Fitting a nanobody to a pyridoxamine 5'-phosphate oxidase family protein

A histidine on a beta strand marks the site on this target, a pyridoxamine 5'-phosphate oxidase family protein. Its ring can both hydrogen bond and lie against nonpolar groups, and it shares the site with a hydrophobic helix face and several basic residues.

The target sequence: MIGTLNGPQIERLLHSEMIGRIGCHAQGRTYVVPVTYVYEDGVIYGHTREGQKVQMMRENPEVCFEVDHLDGLSNWQSVICQGHFEELAGEDAAHAMQRLLDRLMPVVVNESSHPHGSLAAGSTSGHGAPGTGAVRYGIRVAEMTGRYEKT

The starting nanobody: EVQLVESGGGLVQPGGSLRLSCAASRFTFEDAEMYWVRQAPGKGLEWVSEIDPVGNSTKYPDSVKGRFTISRDNAKNTLYLQMNSLRPEDTAVYYCAAFILPPGGPGQLDIVYYRGQGTLVTVSS

Backbone model:
Amino acid sequence: MIGTLNGPQIERLLHSEMIGRIGCHAQGRTYVVPVTYVYEDGVIYGHTREGQKVQMMRENPEVCFEVDHLDGLSNWQSVICQGHFEELAGEDAAHAMQRLLDRLMPVVVNESSHPHGSLAAGSTSGHGAPGTGAVRYGIRVAEMTGRYEKT
Amino acid sequence: EVQLVESGGGLVQPGGSLRLSCAASRFTFEDAEMYWVRQAPGKGLEWVSEIDPVGNSTKYPDSVKGRFTISRDNAKNTLYLQMNSLRPEDTAVYYCAAFILPPGGPGQLDIVYYRGQGTLVTVSS
Repeated sequence: MIGTLNGPQIERLLHSEMIGRIGCHAQGRTYVVPVTYVYEDGVIYGHTREGQKVQMMRENPEVCFEVDHLDGLSNWQSVICQGHFEELAGEDAAHAMQRLLDRLMPVVVNESSHPHGSLAAGSTSGHGAPGTGAVRYGIRVAEMTGRYEKT
Repeated sequence: EVQLVESGGGLVQPGGSLRLSCAASRFTFEDAEMYWVRQAPGKGLEWVSEIDPVGNSTKYPDSVKGRFTISRDNAKNTLYLQMNSLRPEDTAVYYCAAFILPPGGPGQLDIVYYRGQGTLVTVSS
């Protein structure tokens, strides 16, 4: 059976997944990139570094977001969202960070957290890795469509 | 694989101070955003501080602002949390967490989170 997801089914998929894809377009270029996210009350929150996707979304904030759950070619759900990128600051950025940590931190395991030994890495890194430009953002969802196949 | 080892927890009276440390290894520490998060008994994780990779920007929620100070020493691969004016509600397991941006090109998932096993802070009279 192939069909459409209703509102509650769309919301359930958005809440249950942790990785989606952002589609953006600026200056004749289309870019699609996987992102971690959390969904809350019509907003997709994310946290990323400065880079091409952020530059493009600042120029054209009309974006697409996609998430899916695939059990096989005949058993899947997908949601496509149309929305607007907003860079967050102040309390909104703090809220997004809290939601992202709540969703994503419980699944992270550090298997080697037992050793206390000296781990002097001897790093000589200068400023070559940009320590600036962590970006907290929201995608305010305007439209959602969902589809499925189930056998 | 990433290693994060917290230390410095213990029992302290209300109004007291503690300094937590986090020894980091097996990643480029100076490329990571670093965080302290805490979990009170029976509660979810709460973000309590963050610091950018070079140490120029720090952020705190209102619950700890003015009492807690995050800092880092990139030469020693160590993250710190100075906690002053401690209150019973600060009782929690404190975790060091890293937000690591793996090297790579377009199309890679650009964020990975790690945390240590935590250190217990108990604020009690």

Numbering runs sequentially along each chain, without an antibody scheme. All structures and outcomes here are computed, and none has been confirmed by experiment.

At the start, the binder's Glu33, Phe99 and Ile111 meet that histidine, His47. Its framework residues Val37, Leu45 and Trp47 cover the helix, while its Glu50 and Asp110 form salt bridges with target Arg136 and Lys53, respectively. Each mutant is made from the best design so far, the incumbent, and compared with it.

What happens when Y35R, P53L, L101W and G107A change all three CDRs? Predicted affinity falls sharply. In the incumbent, binder Tyr35 rests on target Met97 and binder Leu101 on target Arg49, while the other two positions only graze the surface. Charge near the helix or extra bulk could be responsible, but the mutant cannot be placed reliably, so the cause stays open.

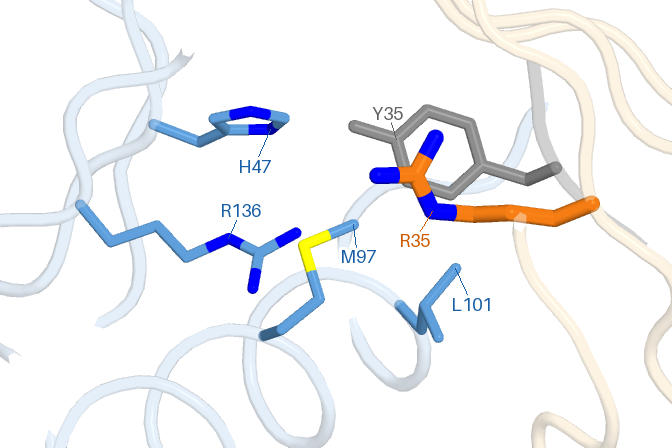
Y35R, with the old side chain gray, the new one orange, and target His47, Met97, Leu101 and Arg136 blue. Throughout, dashed lines are the polar contacts of just the one model drawn; the discussion ignores those that don't recur across predictions.

How do the milder D52N, F99L, I111L and V112I fare together? The mutant ranks about the same and is set aside. The pose shifts, but both new CDR3 leucines still reach target His47, which may explain the tolerance. Binder Glu33 trades its hydrogen bond to His47 for one to the backbone of target Ala134.

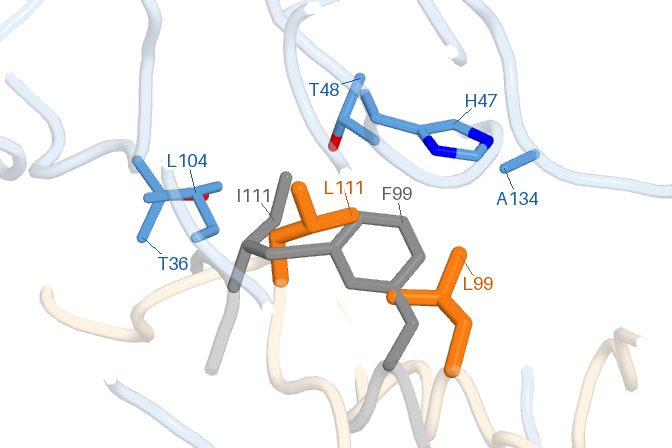
I111L and F99L, with target Thr36, His47 and Thr48.

What does Q108L do in CDR3? Predicted affinity holds level, and the starting design stays. Glutamine skims target Pro34, and leucine only brushes Pro34 and Val33, probably burying too little surface to matter.

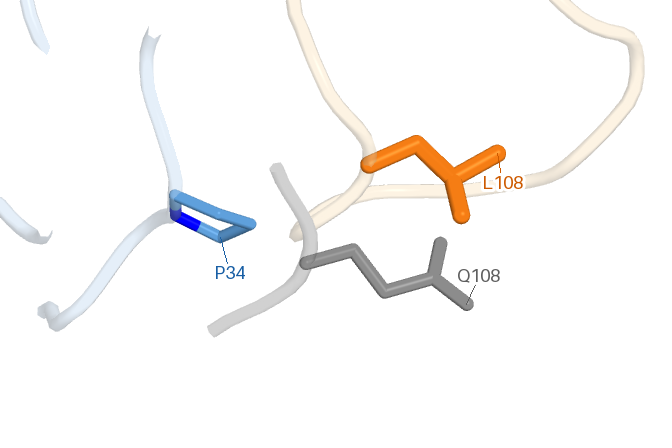
Q108L beside target Pro34.

Does removing a CDR1 charge with E30N matter? The ranking hardly moves, so the replacement is dropped. Neither glutamate nor asparagine keeps a lasting contact with the target.

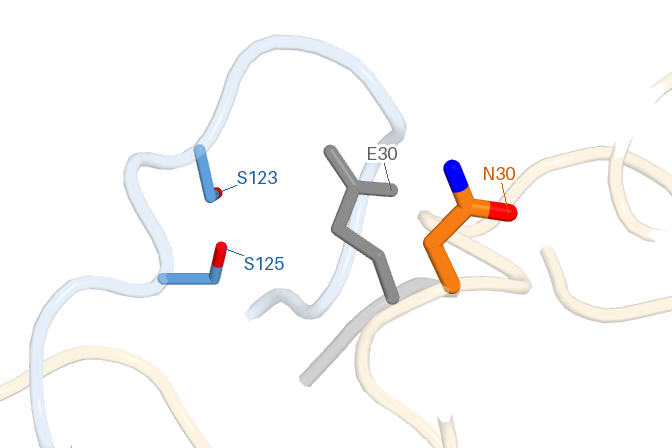
E30N, with target Ser123 and Ser125.

What about Y113F, which removes a hydroxyl near the end of CDR3? Predicted affinity rises, and this mutant becomes the incumbent. Tyrosine lies against target Leu101, Leu104 and Met105; in a shifted pose, phenylalanine meets Met97, Leu101 and Met105 on the same helix. A wholly nonpolar ring plausibly suits that greasy surface better. Binder Tyr35 also gains a hydrogen bond to target His47.

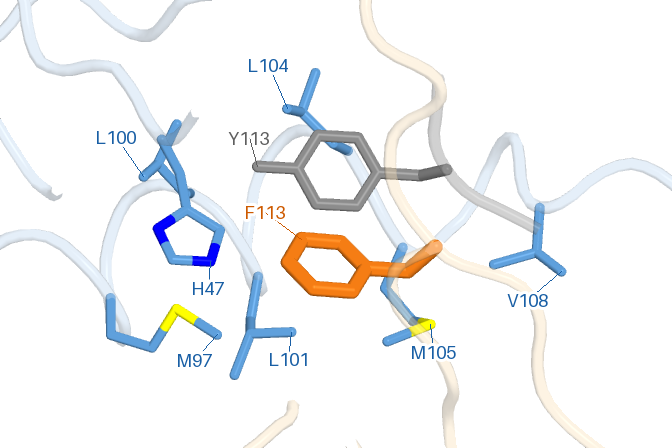
Y113F among target Met97, Leu101, Leu104 and Met105.

How does P106E, an added acid in CDR3, compare? It is predicted to bind about as well and is not kept. Proline leans on target Tyr31. Glutamate preserves that contact, reaches Gly51 and hydrogen bonds to the backbone of Gln52 and Lys53. Meanwhile binder Phe99 leaves target Thr48, and this, or losing proline's rigidity, may cancel the gain.

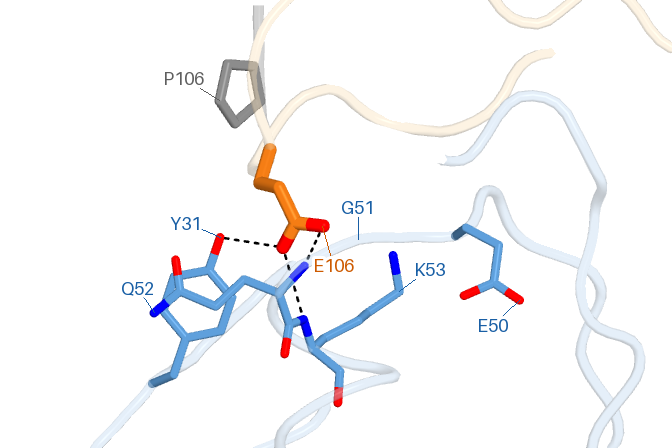
P106E, with target Tyr31, Gly51, Gln52 and Lys53.

Does S57N in CDR2 make a difference? Predicted affinity is essentially unchanged, and the incumbent stands. Neither serine nor asparagine engages the target consistently.

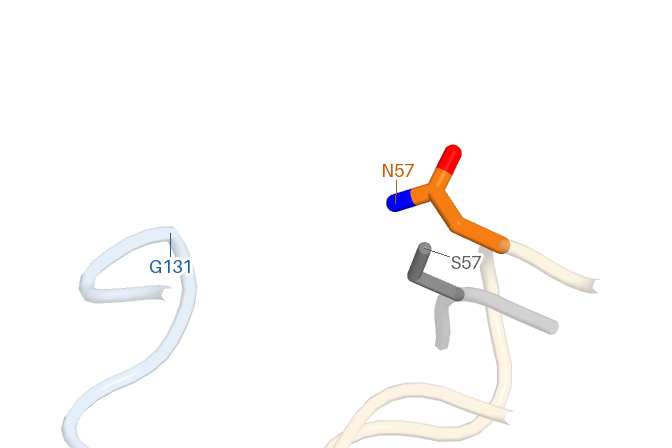
S57N near target Gly131.

What follows from G104E, in the middle of CDR3? The mutant ranks far better and takes over as incumbent. Glycine has no stable contact, whereas glutamate settles against target Tyr31, Gln52 and Lys53, hydrogen bonding to the tyrosine and to the backbone of the other two. These lie at the start of a helix, where free backbone NH groups typically welcome a carboxylate, a likely source of the gain. The pose also shifts: binder Tyr35 switches its hydrogen bond from target His47 to Arg136, and binder Lys59 moves away from that arginine's like charge.

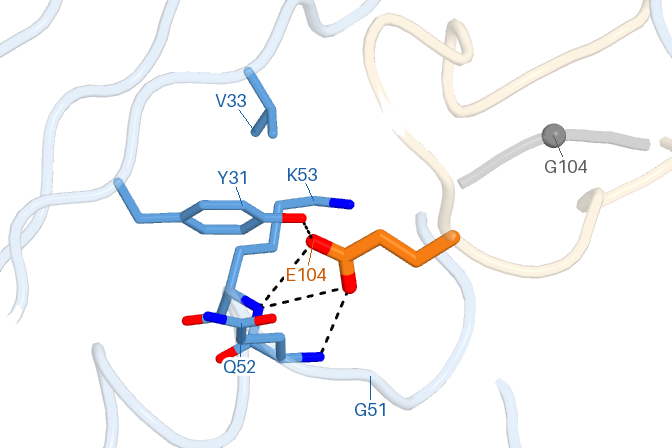
G104E, with the old binder laid onto the new pose beside target Tyr31, Gln52 and Lys53.

What does I111L do on its own? Predicted affinity falls steeply, so isoleucine stays. It fits against target Thr36 and His47, while leucine loses its footing as the pose shifts. Side-chain branching seems to matter in this arrangement, although the earlier tolerance of I111L among other replacements suggests that context matters too.

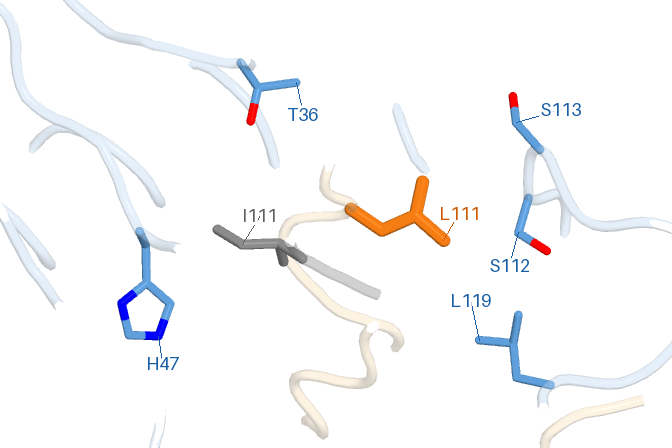
I111L, with target Thr36, His47 and Leu119.

How do I100V and L101P fare alongside the reversions E104G and F113Y? This mutant is predicted to bind far worse and is discarded. Glycine gives up the glutamate's hydrogen bonds. Binder Leu101 touches target His47, Thr48, Arg49 and Ala134, with a backbone hydrogen bond to Arg49; proline, which lacks a backbone NH, merely rests on Arg49. The restored tyrosine hydrogen bonds to target His47, and binder position 100 stays out of contact. Both sets of lost contacts look costly, but their effects cannot be separated.

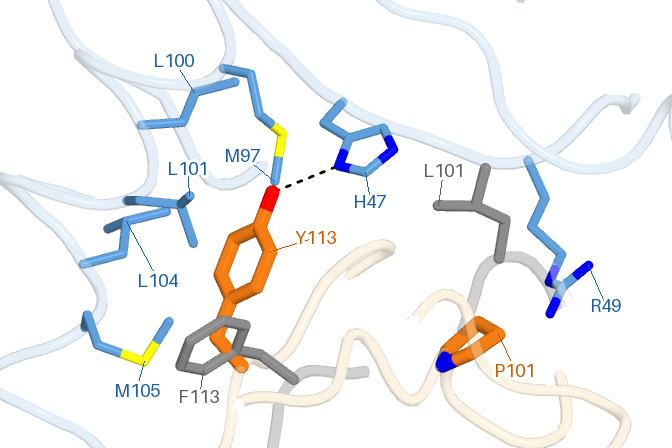
F113Y and L101P, with target His47, Arg49, Met97 and Met105.

What comes of combining Y35I, P103Y, E104Y and Y114M? The mutant ranks worse, leaving the incumbent in place. Binder Ile35 keeps target Met97 but cannot hydrogen bond to Arg136. Binder Tyr103 adds contact with target Gly126, and Met114 loses a faint one with target Val109. The likeliest cost, though not isolated, is binder Tyr104, which abandons the glutamate's site and only skirts the region around target Leu119.

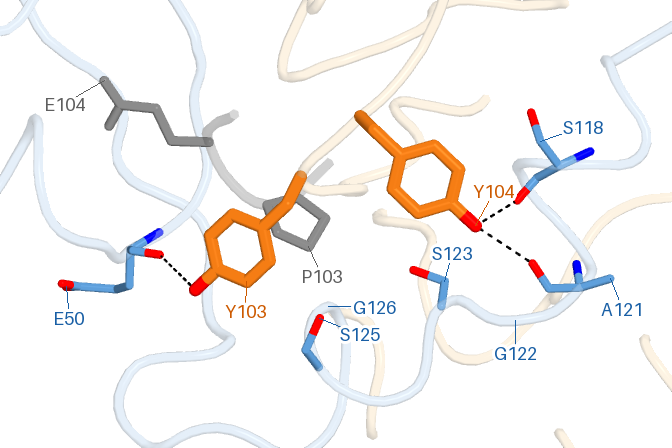
E104Y and P103Y, with the old binder laid onto the new pose near target Ser118, Gly122 and Gly126.

What if N56D adds a negative charge to CDR2? Predicted affinity falls, and asparagine is retained. Neither residue holds on to the target, so the contacts do not explain the drop.

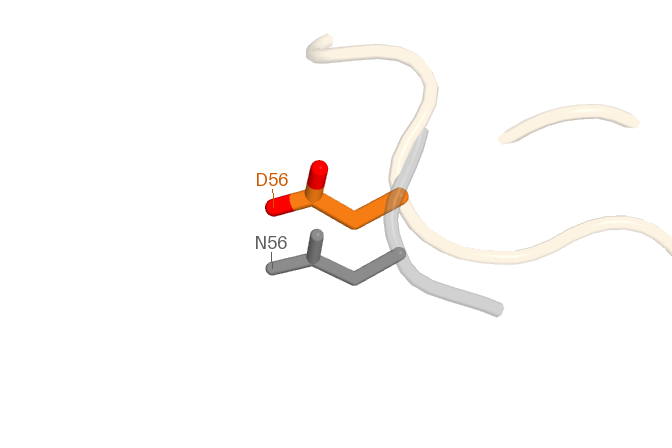
N56D, with no target residue close enough to draw.

How does Q108L behave in the present incumbent? Here it ranks far worse and is rejected. Glutamine and leucine both sit at the fringe of target Pro34, but elsewhere binder Phe99 loses target Leu101 and Leu104, and binder Pro103 loses target Arg49. Since the same replacement is neutral in the starting design, the harm may come indirectly, through how this version of CDR3 settles.

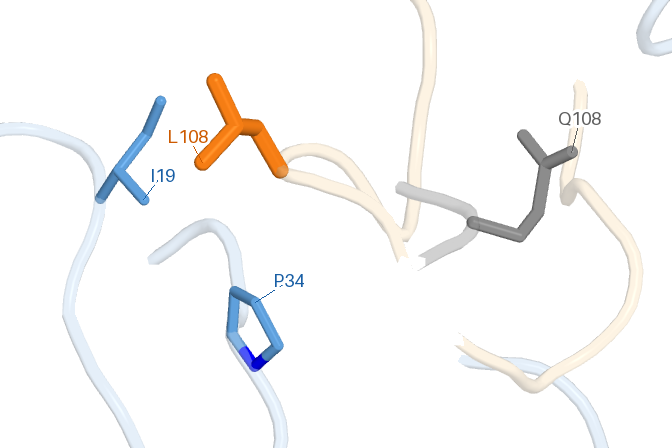
Q108L, with the old binder laid onto the new pose beside target Ile19 and Pro34.

What is the effect of D31S in CDR1? Predicted affinity falls a long way, so aspartate remains. It has only a glancing contact with target His127, while serine gains a hydrogen bond from its backbone to target Arg49. The cost may lie elsewhere: binder Glu33 stops pressing on target His47, and target Arg136 loses its bond to binder Tyr35 while binder Lys59 draws close again.

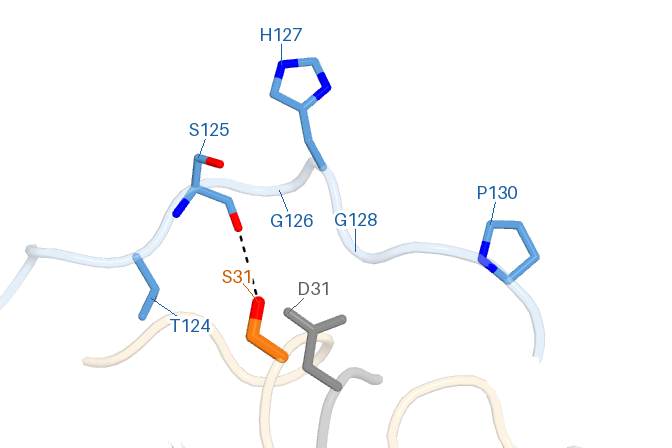
D31S, with target Ser125, Gly126 and His127.

How does CDR3 respond to F99I, P106S, Q108L and V112I together? The mutant is predicted to bind better and becomes the incumbent. Binder Phe99 lies on the target helix, whereas Ile99 sits against target His47. Binder Leu108 now rests fully on target Pro34, Ile112 grazes target Leu119, and Ser106 stays free. Binder Glu104 gains a salt bridge to target Lys53, and Asp110 a hydrogen bond to target Thr48, although Tyr35 loses its bond to target Arg136. The other replacements may help accommodate Leu108, but none can be credited alone.

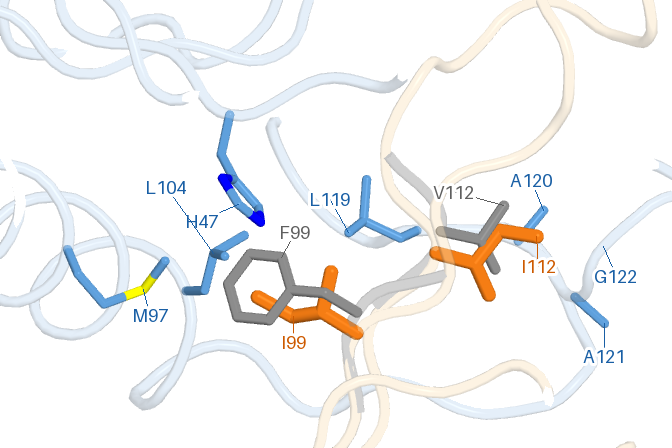
F99I and V112I, with target His47, Met97, Leu104 and Leu119.

That mutant is the best overall. It carries F99I, G104E, P106S, Q108L, V112I and Y113F, all in CDR3, and ranks far better than the start, with a confidently modelled interface.

Its sequence: EVQLVESGGGLVQPGGSLRLSCAASRFTFEDAEMYWVRQAPGKGLEWVSEIDPVGNSTKYPDSVKGRFTISRDNAKNTLYLQMNSLRPEDTAVYYCAAIILPPEGSGLLDIIFYRGQGTLVTVSS

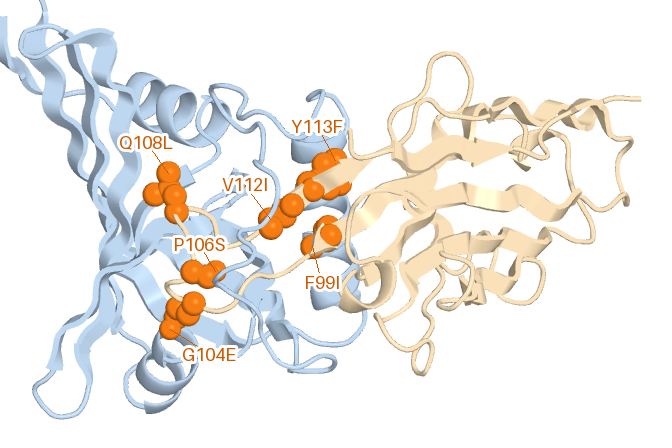
The final complex, with the target pale blue, the binder pale orange and the changed side chains as orange spheres.

The predictions favor a binder that pairs nonpolar coverage with precisely placed acids. The clearest preferences are glutamate at binder position 104, facing target Tyr31, Gln52 and Lys53, and phenylalanine at 113, joining framework Val37, Leu45 and Trp47 on the hydrophobic helix. Around target His47, the best design places its own Glu33 and the aliphatic Ile99, Leu101 and Ile111. Its Glu50 and Asp110 add polar contacts, though neither is varied here.

The predictions argue against glycine or tyrosine at binder position 104, leucine alone at 111, and the combinations that disturb binder Tyr35 or Leu101. They also favor keeping binder Asp31 and Asn56 despite their scant contact, and judging a peripheral replacement such as Q108L afresh whenever the loop around it changes.